# Mutating a nanobody against a DnaA C-terminal domain-containing protein

The target is a chromosomal replication initiator DnaA C-terminal domain-containing protein from Flavobacteriaceae.

Target sequence: MKKLIITTISELLGFDGNEIFLKSRKQKYVFARQMSFYYLRNELFWTQIKIGELFDVDHATVIFGIKSFKTRLEIYNEDKIIYLKFKAVLKHGKIDEKELLSAFIIKNKRYLSENLKNYLTAAL

Starting nanobody: QVQLVESGGGLVQAGGSLRLSCAASGISISNFPMAWYRQDPGKQRALVARIYLAGGTKYDDSVKGRFTISRDNAKNTVHLQMNSLKPEDTAVYYCNAYSRVRELDYWGQGTQVTVSS

Modelled complex:
């Protein structure tokens, strides 16, 4: 699991994925670390203690990180797209652009426009 | 059958611009960090620019501010916009798709860029 997260972060975000297991407070590493917490909790149903053991942090840090990342997903479409790509690579080893577009459309069903479809296609 | 086909190379005067294109078939580029490399005669290929799955980019210091890598996942193409070209930018340029997660590494055949003084 640790190696797959590291490799996925590196290909997705373009920095050394090992950095998210260090104590750095740089925002790009905090984002990727909290994204990893959220995935492990919500997709793999890991306990917050088990996630904390993987990252060598206490479970209170994991709890805060999950809440913080959930808030980002609710506010920022770009972060939502990044997370959907992260999830796809970790679960399936690849990104299916049609499946990602469908998942995003379902969550935004009342406000879909041609411009939003074009944006999602280009971003994917 | 995976293919990466570069185009847009040629002869240009110093200070000019070129736009390189890489058309991919047999893969979806949305699954790969995409890159442009250059090769000088007798040397190993050197990274020029890379674009990652979420859109972040990295550039060699010699091209930073002059070159821009971009991707169009819908058209399955990658581009390198080359501005303010210098004679030292003369090389064969290669498109690359490399994924450690998927253990796949694909290369195009290259396109010649020649910048005259």
């Amino acid at each position: 699991m640790k190696k797959l997260i590291i490799t996925t972060i590196s290909e997705l975000l373009g920095f050394d994925g090992n950095e998210i297991f260090l104590k750095s407070r740089k925002q790009k590493y905090v984002f990727a670390r909290q994204m990893s917490f959220y995935y492990l909790r919500n997709e793999l149903f890991w306990t917050q203690i088990k996630i904390g053991e993987l990252f060598d942090v206490d479970h209170a840090t994991v709890i805060f990180g999950i809440k913080s990342f959930k808030t980002r997903l609710e506010i920022y479409n770009e972060d939502k797209i990044i997370y959907l790509k992260f999830k796809a690579v970790l679960k399936h080893g690849k990104i299916d652009e049609k499946e990602l577009l469908s998942a995003f459309i379902i969550k935004n069903k009342r406000y879909l426009s041609e411009n939003l479809k074009n944006y999602l296609t280009a971003a994917l | 059958q995976v293919q990466l086909v570069e185009s847009g190379g040629g002869l240009v005067q110093a200070g000019g611009s070129l736009r390189l294109s890489c058309a991919a078939s047999g893969i979806s580029i949305s699954n790969f960090p995409m890159a442009w490399y250059r090769q000088d005669p007798g040397k190993q290929r050197a990274l020029v620019a890379r674009i990652y799955l979420a859109g972040g980019t990295k550039y060699d210091d010699s091209v930073k501010g002059r070159f821009t890598i971009s991707r169009d996942n819908a058209k399955n193409t990658v581009h390198l916009q080359m501005n303010s070209l210098k004679p030292e930018d003369t090389a064969v340029y290669y498109c690359n798709a490399y994924s450690r997660v998927r253990e796949l590494d694909y290369w195009g055949q290259g396109t010649q860029v020649t910048v005259s003084s």

All structures and outcomes here are computed, so any change in binding is a prediction rather than a measurement.

## Trial 1

The first mutation is Y to F at position 52, in the binder's CDR2 (numbering simply runs along each chain). Y52 lies against target residues E11, L13 and G14. The variant ranks about level with its parent, the starting design, and is not kept. F52 touches the same residues, which suggests that the ring does the work and the hydroxyl adds little.

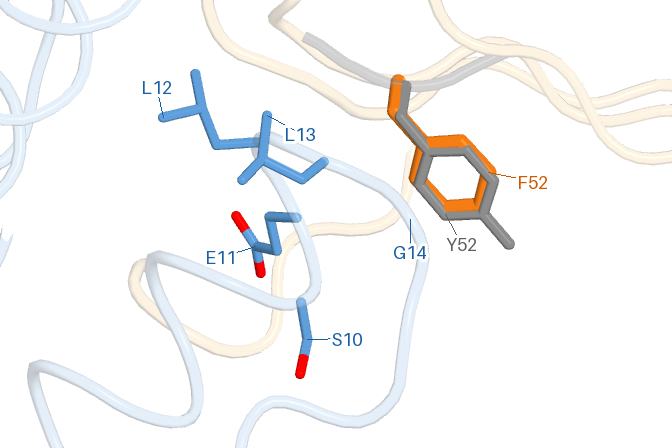
Y to F at position 52, with the old side chain in gray, the new one in orange and target residues S10 through G14 in blue. Throughout, dashed lines are the polar contacts of just the one model drawn; the text follows the consensus of the predictions, so the two can differ.

## Trial 2

Next door in CDR2 comes L to Y at position 53. L53 packs against target E11 and L12, while its backbone hydrogen-bonds to the E11 backbone and to target K85. By the score, the variant is far inferior. It cannot be placed reliably on the target, perhaps because a large, rigid ring does not fit where leucine does.

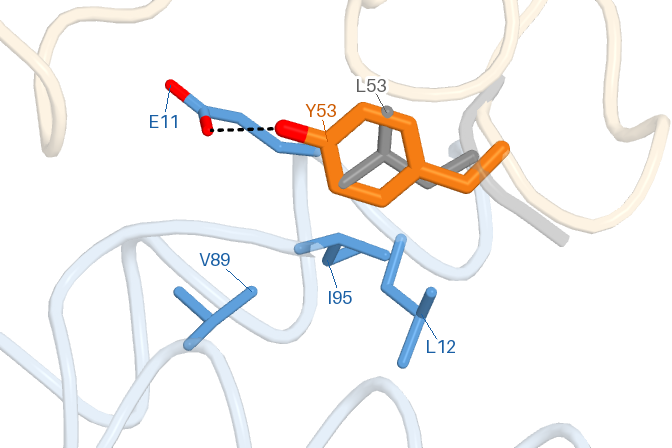
L to Y at position 53, with target E11, L12, V89 and I95.

## Trial 3

In CDR1, P to Y at position 33 replaces a proline that rests on target E11. This design ranks far lower than the parent. Its binding mode is uncertain, so there are no new contacts to read, but tyrosine may be too bulky this close to E11.

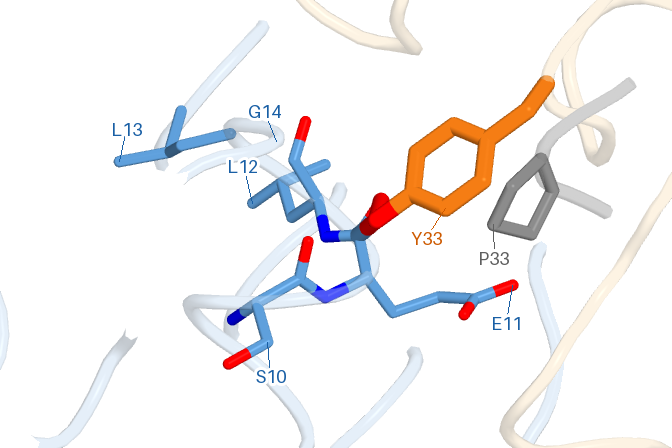
P to Y at position 33, beside target residues S10 through G14.

## Trial 4

Two CDR3 mutations come together: S to I at position 99 and R to W at position 102. S99 hydrogen-bonds to target E11, and R102 only grazes target G93. The pair ranks far lower, and no dependable model of the complex emerges. An isoleucine side chain cannot donate a hydrogen bond to glutamate, which is a plausible cost, though the tryptophan could also be responsible.

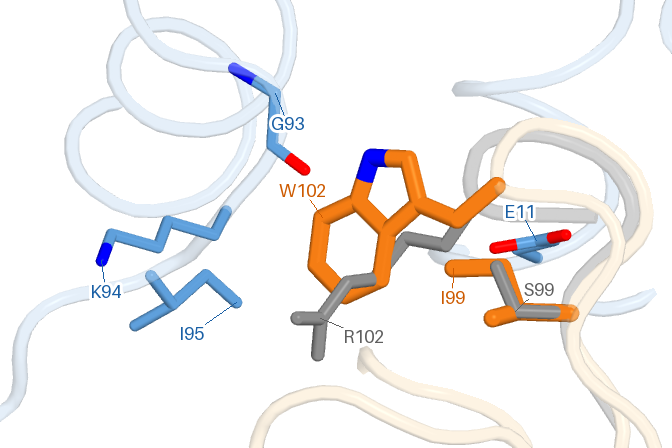
S to I at position 99 and R to W at position 102, overlaid on the parent's pose, with target E11, G93, K94 and I95.

## Trial 5

This trial combines P to T at position 33 with R to M at position 100, in CDR3. P33 contacts target E11, while R100 leans on target T7 and hydrogen-bonds to E11 through its backbone. The result is inferior by the score. M100 preserves the arginine's contacts, but T33 hardly reaches E11, and binder V101 loses its packing and backbone hydrogen bond there. A looser fit around E11 may be the cause, though neither mutation can be singled out.

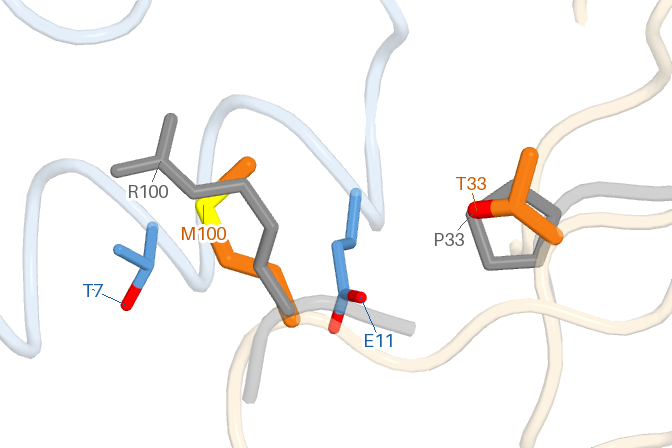
P to T at position 33 and R to M at position 100, with target T7 and E11.

## Trial 6

L to S at position 53 alters the leucine that sits against target E11 and L12 and makes backbone hydrogen bonds to E11 and K85. The variant ranks far lower, with no well-defined position on the target. Serine has the same backbone groups, so those alone seem insufficient. Taken with the tyrosine result, this points to a need for a medium-sized hydrophobic side chain.

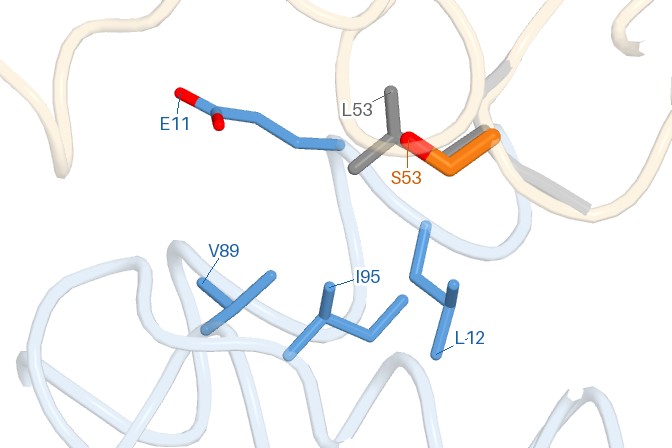
L to S at position 53, with target E11, L12, V89 and I95.

## Trial 7

The mutation is N to Q at position 31, in CDR1. N31 touches K94 and I95 in a target loop and hydrogen-bonds to the I95 backbone. The ranking is essentially unchanged, and the parent stays. Q31 retains the interactions with I95 but gives up K94, while binder L53 gains contact with I95. These small shifts may offset each other.

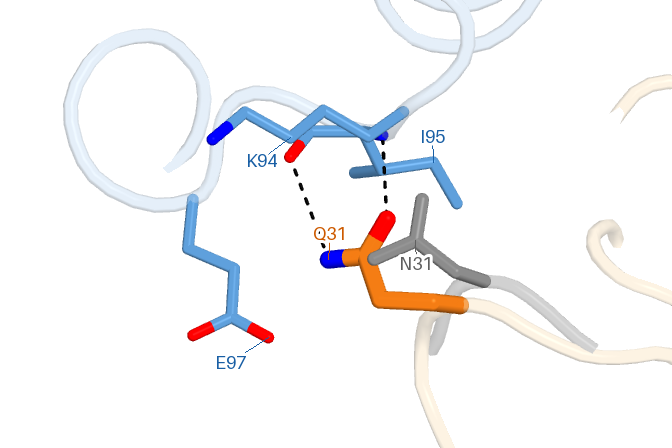
N to Q at position 31, with target K94, I95 and E97.

## Trial 8

Here S to D at position 28, in CDR1, accompanies Y to L at position 52. S28 just brushes target E97, whereas Y52 covers target E11, L13 and G14. The combination is far inferior by the score, and its docking is unresolved. Leucine may be a poor substitute for a flat ring, or aspartate may repel E97; the trial cannot separate the two.

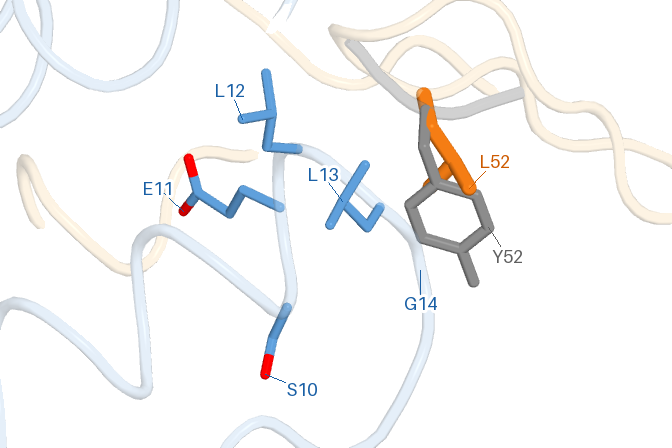
Y to L at position 52, against target residues S10 through G14.

## Trial 9

S to T at position 99 changes the CDR3 serine that hydrogen-bonds to target E11. The variant ranks higher and becomes the parent. T99 keeps the bond, and its branched side chain may hold the hydroxyl more steadily. The contacts themselves do not explain the gain, since binder V101 loses its packing and backbone hydrogen bond with E11. The same loss occurs in trial 5, so it probably does not account for that result alone.

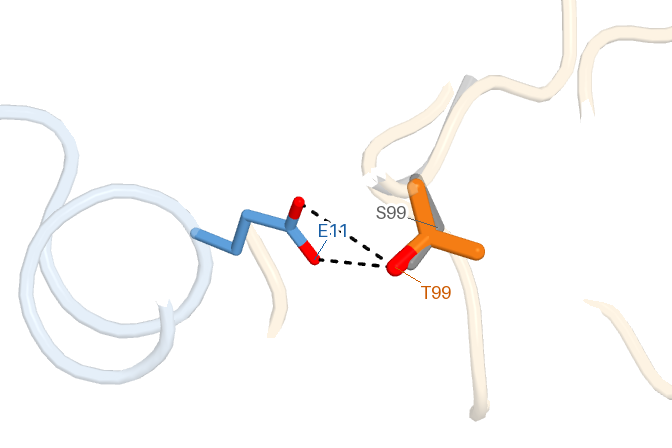
S to T at position 99, with target E11.

## Trial 10

Back in CDR2, the mutation is A to I at position 54. A54 touches target L12, and their backbones share a hydrogen bond. By the score, the variant is inferior to the new parent. I54 keeps those interactions and also reaches target L13 and I82, but the backbone of binder L53 loses its hydrogen bond to target K85. The added bulk probably disturbs the local fit by more than the extra packing repays.

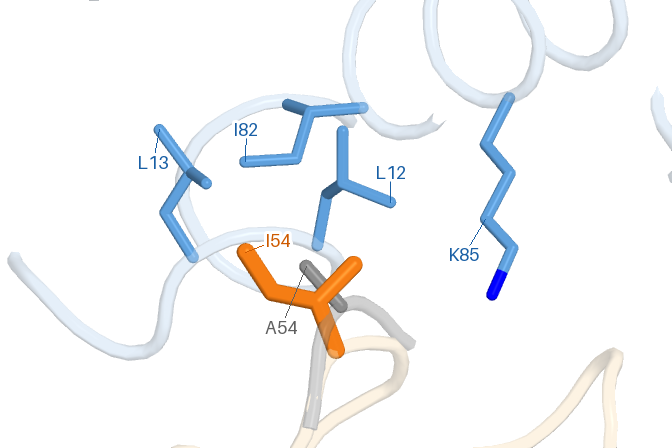
A to I at position 54, with target L12, L13, I82 and K85.

## Trial 11

Y to K at position 52 replaces the ring that, in this parent, lies on target E11 and G14. The design ranks far lower, and the prediction settles on no clear arrangement. A flexible, charged chain seems unable to replace an aromatic face at this helix end, even with a glutamate nearby.

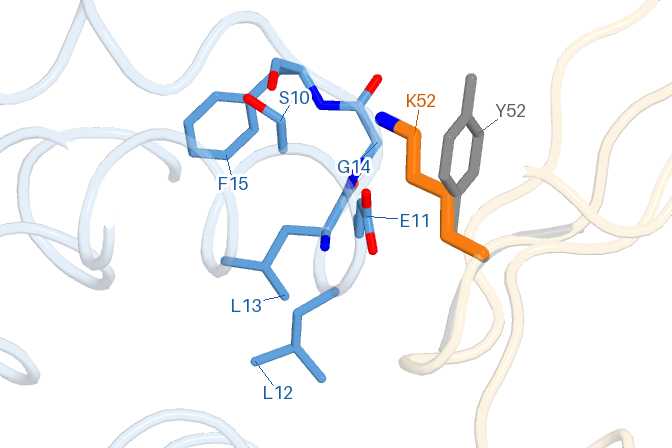
Y to K at position 52, overlaid on the parent's pose, with target residues S10 through F15.

## Trial 12

N to Q at position 31 returns, now with T to N at position 99. N31 contacts target K94 and I95, bonding to the latter's backbone, and T99 hydrogen-bonds to target E11. This pair is far inferior by the score and gives no trustworthy pose. Because Q31 alone is neutral in the earlier parent, suspicion falls on N99, whose amide may not meet E11 with the geometry of a small hydroxyl side chain.

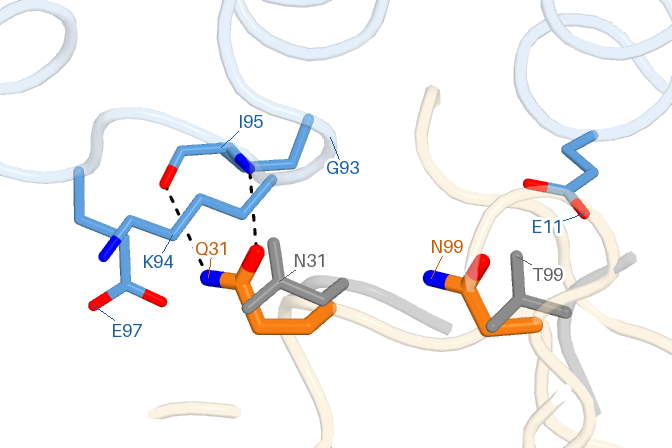
N to Q at position 31 and T to N at position 99, with target E11, G93, K94, I95 and E97.

## Trial 13

N to S at position 31 shortens the residue that packs against target K94 and I95 and hydrogen-bonds to the I95 backbone. The variant is superior by the score and is carried forward, with T99 still in place. S31 keeps the bond and the K94 contact, but no longer packs against I95, and binder R100 comes off target T7. A compact polar residue may suit this loop more comfortably, although no new contact accounts for the gain.

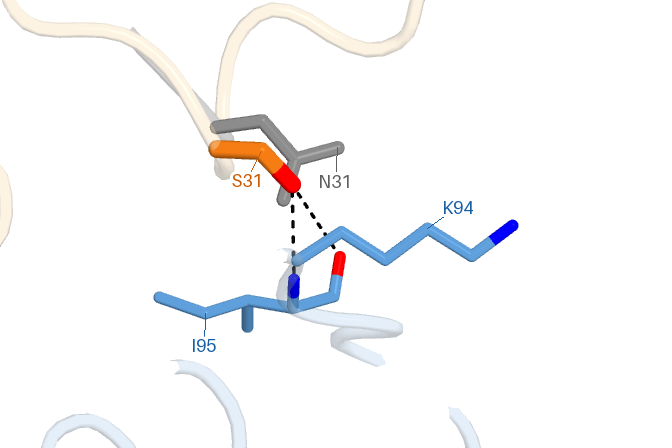
N to S at position 31, with target K94 and I95.

## Trial 14

P to V at position 33 again replaces the proline resting on target E11. The design roughly ties with the parent, so proline stays. V33 packs against E11 too, and binder R100 regains target T7. Set beside the tyrosine and threonine variants, this suggests that a small nonpolar side chain matters more than the proline ring itself.

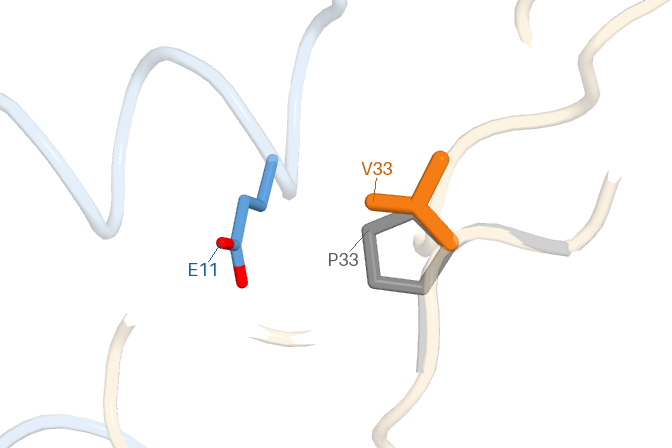
P to V at position 33, with target E11.

## Trial 15

G to A at position 56, in CDR2, is paired with Y to N at position 98, in CDR3. G56 has no consistent contact with the target, and Y98 only skims target E11. Together they rank higher, and both are kept. A56 makes glancing contact with target L13, while N98 has no persistent partner on the target. Such marginal contacts explain little; an effect on loop shape is possible, and neither mutation can take sole credit.

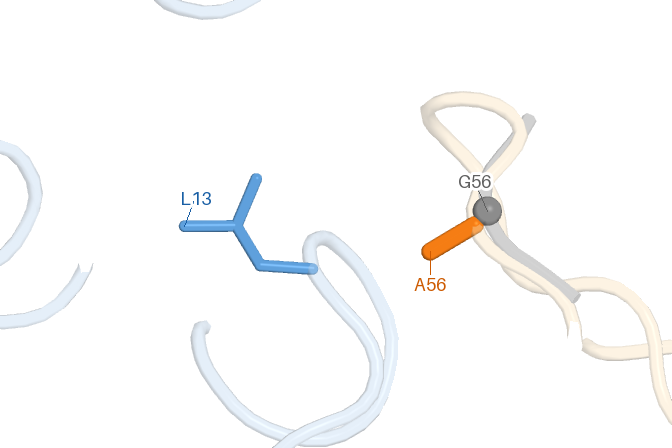
G to A at position 56, with target L13.

## The final design and what the target favors

The best design comes from trial 15 and ranks far higher than the start, with a confidently predicted interface. It carries N to S at position 31, G to A at position 56, Y to N at position 98 and S to T at position 99.

Final sequence: QVQLVESGGGLVQAGGSLRLSCAASGISISSFPMAWYRQDPGKQRALVARIYLAGATKYDDSVKGRFTISRDNAKNTVHLQMNSLKPEDTAVYYCNANTRVRELDYWGQGTQVTVSS

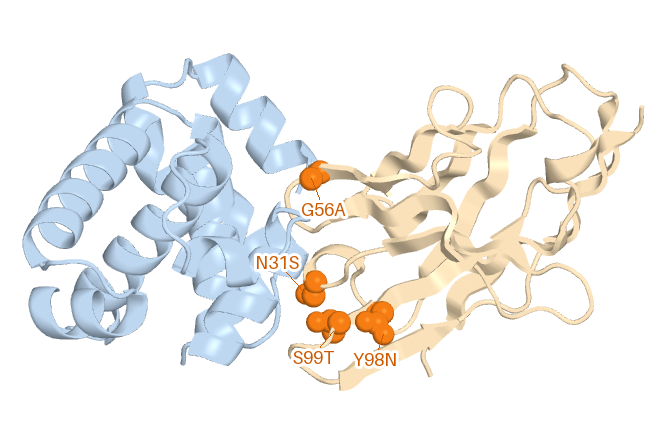
The final complex, with the target in pale blue, the binder in pale orange and side chains that differ from the start as orange spheres.

The predictions favor a binder that surrounds target E11 and the helix end just beyond it. In CDR2, that means an aromatic ring at position 52, leucine at 53 and a small residue at 54. The backbones of binder L53 and A54 hydrogen-bond to those of target E11 and L12, and binder K58 bonds to the backbone of target G14. E11 also meets a compact nonpolar residue at binder position 33, either proline or valine, and the backbone of binder R100. Its preferred partner at position 99 is a small hydroxyl side chain, with threonine ahead of serine.

A second patch spans target V89 to E97. In the final model, binder S30 rests on E97, V101 lies against V89 and G93, and R102 hydrogen-bonds to the G93 backbone. Binder position 31 supplies a polar group for the backbone of target I95, and serine is the favored choice among those tried. Binder A56 and N98 are supported only as a pair.

The predictions argue against tyrosine at 33, lysine at 52, tyrosine or serine at 53, and isoleucine at 54 despite its extra contacts. Leucine at 52 and loss of the hydroxyl at 99 also look unfavorable, though that evidence comes from paired mutations. Around target E11, they favor side chains that preserve the close fit and the backbone hydrogen bonds of CDR2.